Engineer: The target is a DUF1579 domain-containing protein, or possibly one domain of it, with this sequence: MADDIGAKANIANPQLKFFERIIGQWRTTGTHPAMPGVTLHGRISFAWQDGGAFVVWRSEVDDLRFPDGIAIIGSDDAAGTLFISYFDERGVSRKYDVTLGENGFAMQRMDPKFSQRMTFAIEPHGARMVSTGEMSREGAGWEPDLSQTFERL

The starting design is a 90-residue minibinder: MTREEAREFLEEIKRGARRIWEKIKKEGPTEEIYKELLRLDKRFLEKAFEAKKYDPKSVKRLGNLFLALFEVFLMGGELPTEKDMEEVER

A model of the two together, with the target as the first chain:
């Protein structure tokens, strides 16, 4: 009982080191299909938990109609896989599977009624990142969702 | 804007949103109802920033509701439930 808690608390999944590349504060601009012709402005921060065990992701959008949110980028210690757990002020709760690429990552949630995926591409200089979101309803093809550009502050 | 004016404004928006929601439920998301939504959205945004100073929770809940309603028309979103509407109106 106590041994399991103590043994795992001191070791972070080394794959999480990838996210050092996005730590910091970012200005965002984006588009969403529900608001055609509107440029969405906001900000996002990524920060390590004090012990380095996971990354805390906070997002804010200036438009009064869009929710602020918080997410955790972490590791399932039993499975050894990466995830993002997302929550926002609407009471939405989503868990996404994460895959890493050479210069980006993807997050995806597959559900028979409503699936989402988003890819993040980090530009070589590290000061800009682009995310492209897509959704699928009832197993239909993928259609646009939120897409954003991140510029480091 | 006074506190009473903010309350009256937000009640106006809540009533309008309920009416639009009921029309969508009865008739489906028609172009005429979409135009009504656009007018109510514009009315909301005219004073929402000022009303937020007195009742930030209602403004935030209404903002989120407008997004959900636009998603019904533009992204095949599900109509908010009666419980969702009651929560916004609280």
């Amino acid at each position: 009982m106590a041994d399991d808690i103590g043994a795992k608390a001191n070791i972070a999944n080394p794959q999480l080191k990838f996210f050092e590349r996005i730590i910091g504060q970012w200005r965002t601009t984006g588009t969403h299909p529900a608001m055609p012709g509107v440029t969405l402005h906001g900000r996002i921060s990524f920060a390590w938990q004090d012990g380095g065990a996971f990354v805390v992701w906070r997002s804010e959008v200036d438009d009064l109609r869009f929710p602020d949110g918080i997410a955790i980028i972490g590791s399932d210690d039993a499975a050894g896989t990466l995830f993002i757990s997302y929550f926002d002020e609407r009471g939405v709760s989503r868990k996404y599977d994460v895959t890493l690429g050479e210069n980006g990552f993807a997050m995806q949630r597959m559900d028979p009624k409503f699936s989402q995926r988003m890819t993040f591409a980090i530009e070589p200089h590290g000061a800009r990142m682009v995310s492209t979101g897509e959704m699928s309803r009832e197993g239909a093809g993928w259609e646009p969702d939120l897409s954003q550009t991140f510029e480091r502050l | 804007m006074t506190r009473e004016e903010a309350r009256e404004f937000l009640e106006e928006i809540k009533r309008g949103a309920r009416r639009i929601w009921e029309k969508i439920k009865k008739e489906g998301p028609t172009e005429e109802i979409y135009k009504e939504l656009l007018r109510l959205d514009k009315r909301f945004l005219e004073k929402a920033f000022e009303a937020k100073k007195y009742d930030p929770k209602s403004v935030k809940r209404l903002g989120n509701l407008f997004l959900a309603l636009f998603e019904v028309f533009l992204m095949g979103g599900e109509l908010p439930t009666e419980k969702d509407m009651e929560e916004v109106e609280r």

Where do the two meet?

Analyst: Mostly at target loops: H32 to P36, the stretch from D62 to P67, and E89 and R90. The site also takes in M135, R137, P144 and D145 on the strands. All structures and effects on binding here are a model's estimates, and none is a measurement.

On the binder's second helix, D41 forms a salt bridge with target R65, and K52 lies against target L64. On its third helix, K60 pairs with target E89, N64 meets target R90, F66 and L67 gather around target R65, and F70 and L74 cover the target loop around A34. The binder loop that follows brings M75 against target H32, P33, A34 and M135, while M75 and G76 make backbone hydrogen bonds to target R137.

Engineer: Call the best design so far the reference, beginning with the starting design. Each mutant is made from it and compared with it. True or false: L74W, in the binder's third helix, would be predicted to favor binding.

Analyst: False; it is predicted to disfavor binding strongly. Binder L74 rests against target A34 and P36, and with tryptophan the model cannot place the binder reliably. Alanine and proline offer a small nonpolar surface that suits leucine. The indole ring may be too bulky there, though no dependable structure shows a clash.

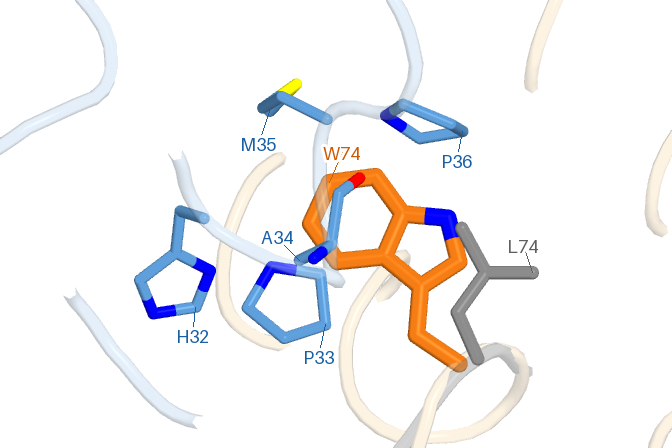
L74W overlaid on the reference pose near target H32 to P36, with the old side chain gray, the new one orange and target residues blue. The close-ups each come from a single predicted structure, whose polar contacts are dashed; the discussion ignores those that don't recur across predictions.

Engineer: Assess whether D41R, in the second helix, damages predicted binding.

Analyst: It does; predicted binding suffers badly. Binder D41 lies against target R65 and balances its charge, whereas the mutant has no trustworthy binding mode. Arginine would put a long, positive side chain beside another, so I infer that both the charge and the fit are unsuitable.

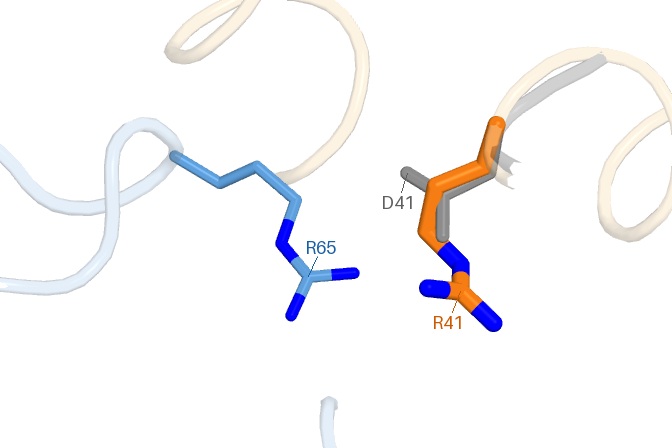
D41R overlaid on the reference pose, with target R65.

Engineer: Is binding predicted to be tighter or looser after G77E, in the loop beyond the third helix?

Analyst: Looser. Binder G77 only grazes target R137. A glutamate might seem a natural partner for that arginine, but it settles against target F114, with no salt bridge modelled. An aromatic ring offers a carboxylate little, and losing glycine's flexibility may also strain the loop.

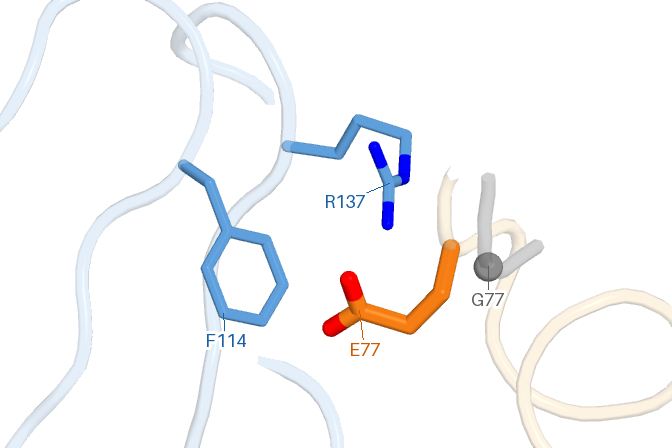
G77E with target F114 and R137.

Engineer: True or false: E71L, in the third helix, should favor binding in the model.

Analyst: False; modelled binding is far weaker. Binder E71 sits at the fringe of target H32 and A34, and the leucine mutant yields no convincing complex. Such light contact doesn't explain so large a loss. It does show that a residue making little contact isn't necessarily free to become hydrophobic.

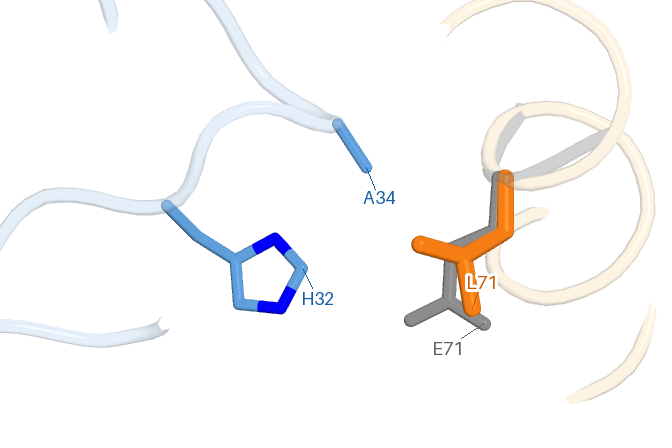
E71L overlaid on the reference pose, with target H32 and A34.

Engineer: Assess whether D41E harms the computed binding.

Analyst: It does, and by a lot. Binder E41 keeps both the contact and the salt bridge that aspartate has with target R65. Elsewhere, however, binder F70 loses touch with target M35. Glutamate is one methylene longer, so preserving the charge pair may shift the binder enough to disturb its nonpolar contacts. Charge alone appears insufficient at this position.

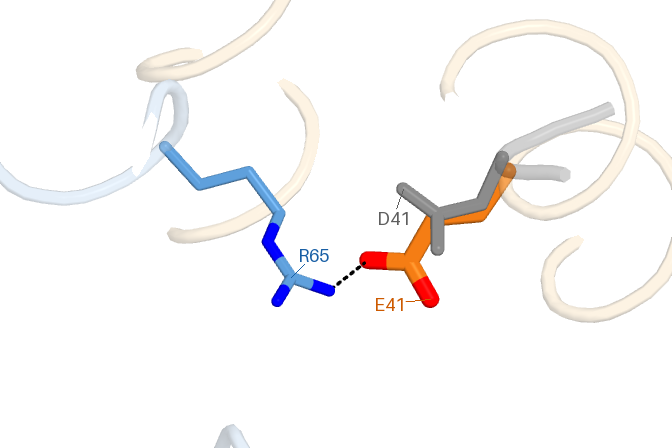
D41E with target R65.

Engineer: Tighter or looser predicted binding after M75A, in the binder's loop?

Analyst: Much looser. Binder M75 reaches across target H32, P33, A34 and M135, while alanine retains only P33. The backbone hydrogen bond to target R137 survives, which suggests that the loss comes from the side chain. Methionine seems to fill a space between the target's loop and strand that a methyl group leaves largely empty.

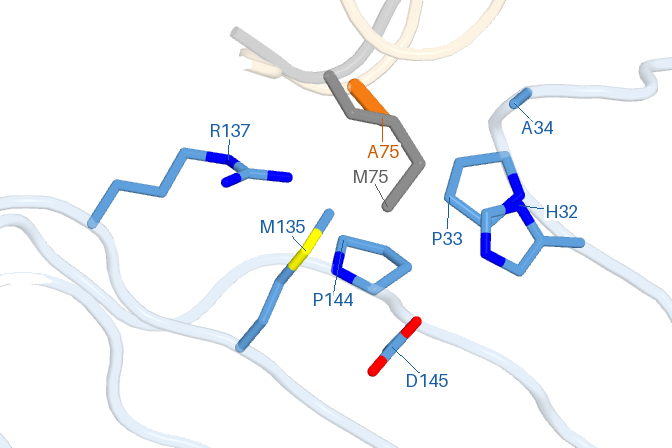
M75A with target H32, P33, A34, M135, R137, P144 and D145.

Engineer: True or false: the predictions favor L67R, in the third helix, over the reference.

Analyst: False; it is expected to weaken binding. Binder L67 nestles against target R65 and F66. Arginine keeps those neighbors and extends to target M35 and R90, but that brings its positive charge close to R90's. Repulsion, along with the loss of leucine's nonpolar fit, plausibly outweighs the wider reach.

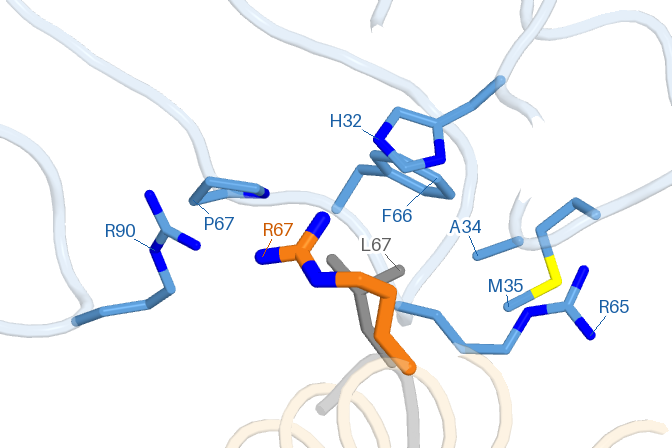
L67R with target H32, A34, M35, R65, F66, P67 and R90.

Engineer: Assess whether D41Y is expected to damage binding.

Analyst: It is; expected binding falls steeply. The aspartate's salt bridge to target R65 is no longer possible, and the model finds no credible arrangement for the tyrosine mutant. Aromatic rings can stack with arginine, but nothing suggests that this one compensates. Taken with the arginine and glutamate mutants, it implies that binder position 41 needs to be both short and acidic.

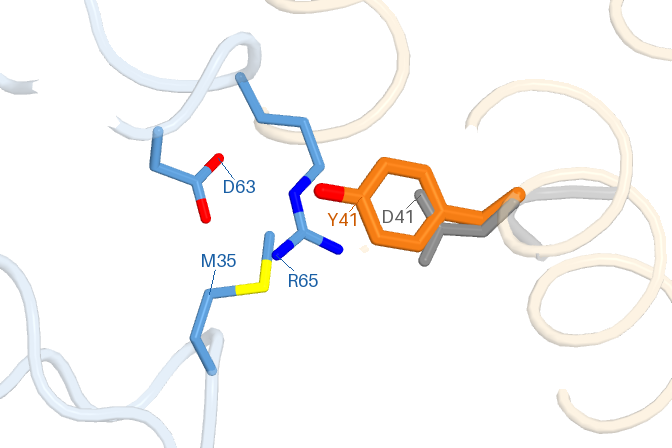
D41Y overlaid on the reference pose, with target M35, D63 and R65.

Engineer: Would L67I make modelled binding tighter or looser?

Analyst: Far looser. Leucine sits against target R65 and F66, but with its isomer the binder's placement becomes uncertain. Isoleucine branches right next to the backbone, which changes its shape and suits a helix less well. Arginine, like leucine, is unbranched at that carbon and costs less, so early branching may be the trouble.

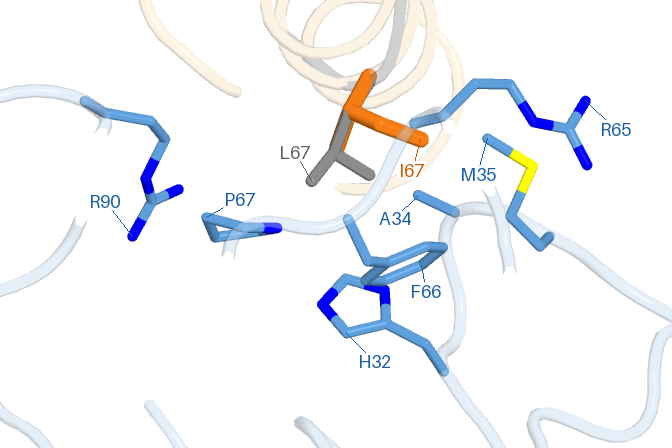
L67I overlaid on the reference pose, with target H32, A34, M35, R65, F66, P67 and R90.

Engineer: True or false: M75F is predicted to strengthen binding.

Analyst: False; the prediction is much weaker binding. Binder M75 fits among target H32, P33, A34 and M135, while phenylalanine gives no reliable docked structure. Since alanine also fares badly, the space probably calls for a side chain that is long enough to fill it and flexible enough to follow its shape. A flat, rigid ring may not manage that.

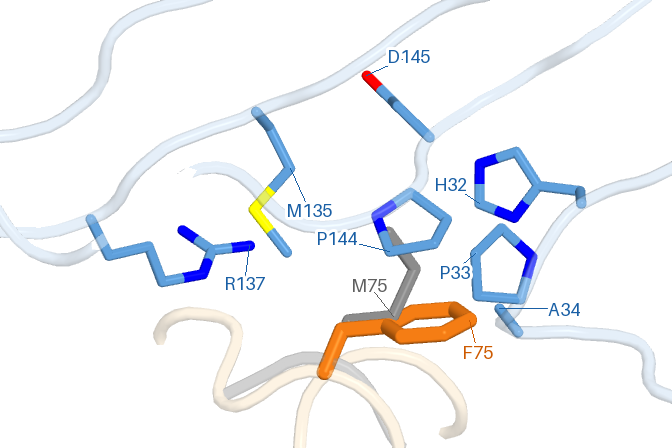
M75F overlaid on the reference pose, with target H32, P33, A34, M135, R137, P144 and D145.

Engineer: Assess whether F49R, in the second helix, hurts predicted binding.

Analyst: It doesn't; predicted binding improves, and this mutant becomes the reference. Binder F49 only brushes target L64. Arginine lies properly against that leucine and donates a hydrogen bond to the backbone of target D62. The gain probably reflects its two-part chemistry: a hydrocarbon stem for the leucine, and a polar tip for a backbone oxygen that phenylalanine cannot hydrogen-bond to.

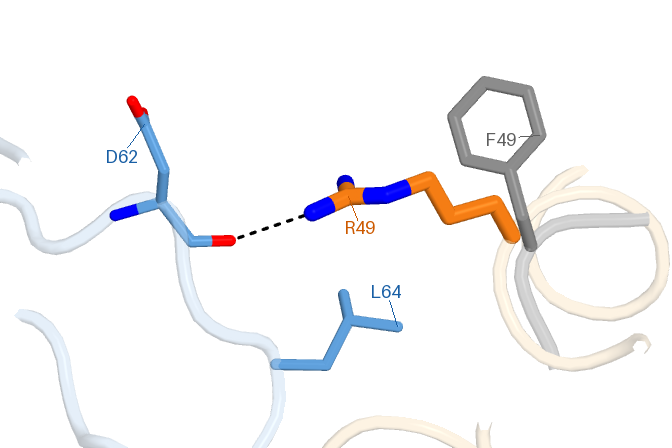
F49R with target D62 and L64.

Engineer: With F49R carried forward, does L45F on the same helix give tighter or looser binding in the model?

Analyst: Looser, so L45 stays. That binder leucine touches target R65, and phenylalanine touches both R65 and target L64. The added contact doesn't account for the decline. One possibility is that the larger ring crowds the region where binder D41 meets R65.

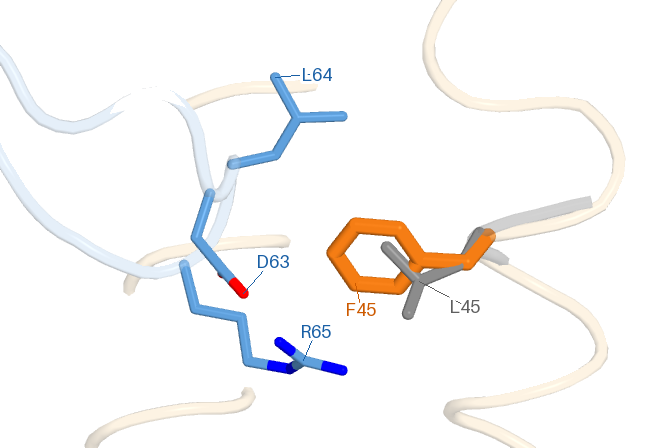
L45F with target D63, L64 and R65.

Engineer: True or false: N64H, in the binder's third helix, would favor binding according to the predictions.

Analyst: True; predicted binding improves, and the reference now carries F49R/N64H. Binder N64 contacts only target R90, whereas histidine spans target P67, E89 and R90. Binder K52 also picks up contact with target L64, as in the starting design. A flat, polar ring plausibly suits this mixed patch, offering a face to proline while tolerating the charged neighbors.

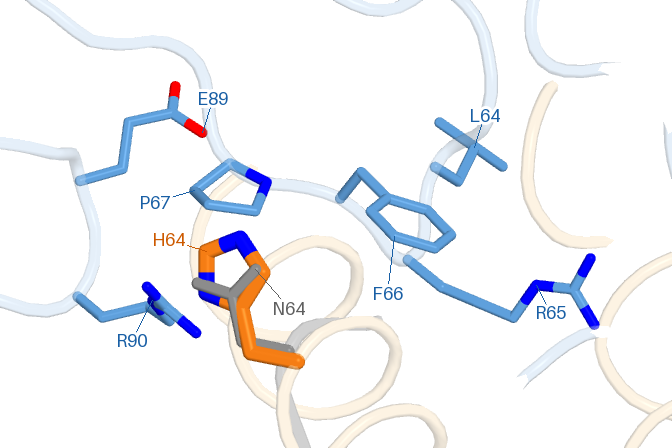
N64H with target L64, R65, F66, P67, E89 and R90.

Engineer: Assess whether F66M, also in the binder's third helix, damages computed binding.

Analyst: It doesn't; computed binding is about the same, and the reference keeps F66. Both phenylalanine and methionine lie against target R65. That suggests the position supplies a nonpolar surface for the arginine without needing to be aromatic.

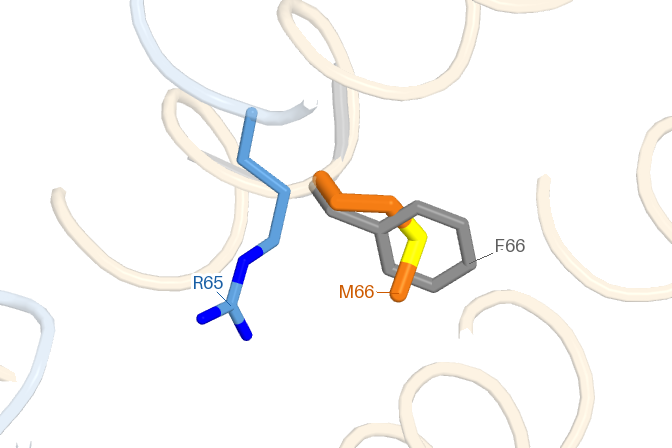
F66M with target R65.

Engineer: Is binding expected to be tighter or looser after H64Q in the binder?

Analyst: Looser, so histidine stays. Glutamine keeps target R90 but gives up target P67 and E89. Binder K60 gains close contact with E89, while binder K52 loses target L64. Asparagine and glutamine both reach only R90 and both fare worse than histidine, which points to the ring's shape as the useful feature.

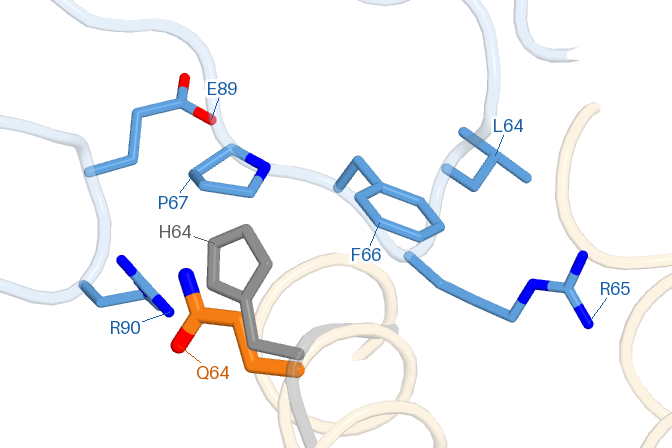
H64Q with target L64, R65, F66, P67, E89 and R90.

Engineer: Which design comes out best overall?

Analyst: The F49R/N64H mutant, which is predicted to bind far better than the starting design and has a confidently modelled interface. Its sequence is: MTREEAREFLEEIKRGARRIWEKIKKEGPTEEIYKELLRLDKRFLEKAREAKKYDPKSVKRLGHLFLALFEVFLMGGELPTEKDMEEVER

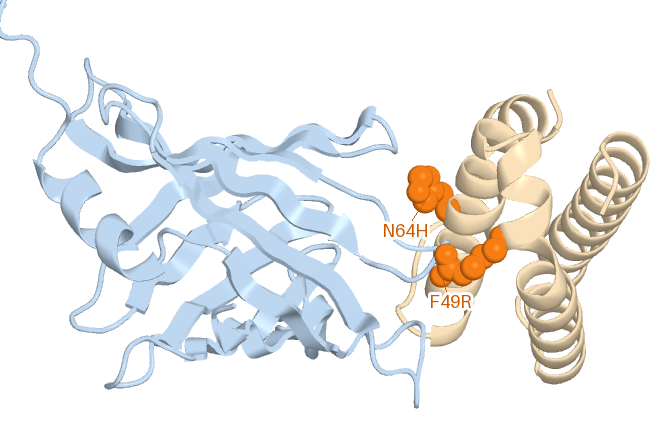
The whole final complex, with the target pale blue, the binder pale orange and the side chains that differ from the start as orange spheres.

Engineer: What does this target want from a binder?

Analyst: The predictions favor a close fit around target R65, with a short acid at binder position 41, leucines at 45 and 67, and phenylalanine or methionine at 66. Against the target loop from H32 to P36, they favor leucine at binder 74 and a flexible methionine at 75, with E71 and G77 left alone. Binder F70, K52, K60 and G76 also contribute to the modelled interface, though no mutant tests them.

The predicted gains come from side chains that combine surface contact with polarity: arginine at binder 49 for target L64 and the D62 backbone, and histidine at binder 64 for target P67, E89 and R90.

The predictions disfavor larger aromatics at binder 41, 45, 74 and 75, trimming 75 to alanine, and positive charge aimed at target R65 or R90. Even conservative swaps such as D41E and L67I are costly in the model, so the favored side chains match this site in length and shape as well as in chemistry.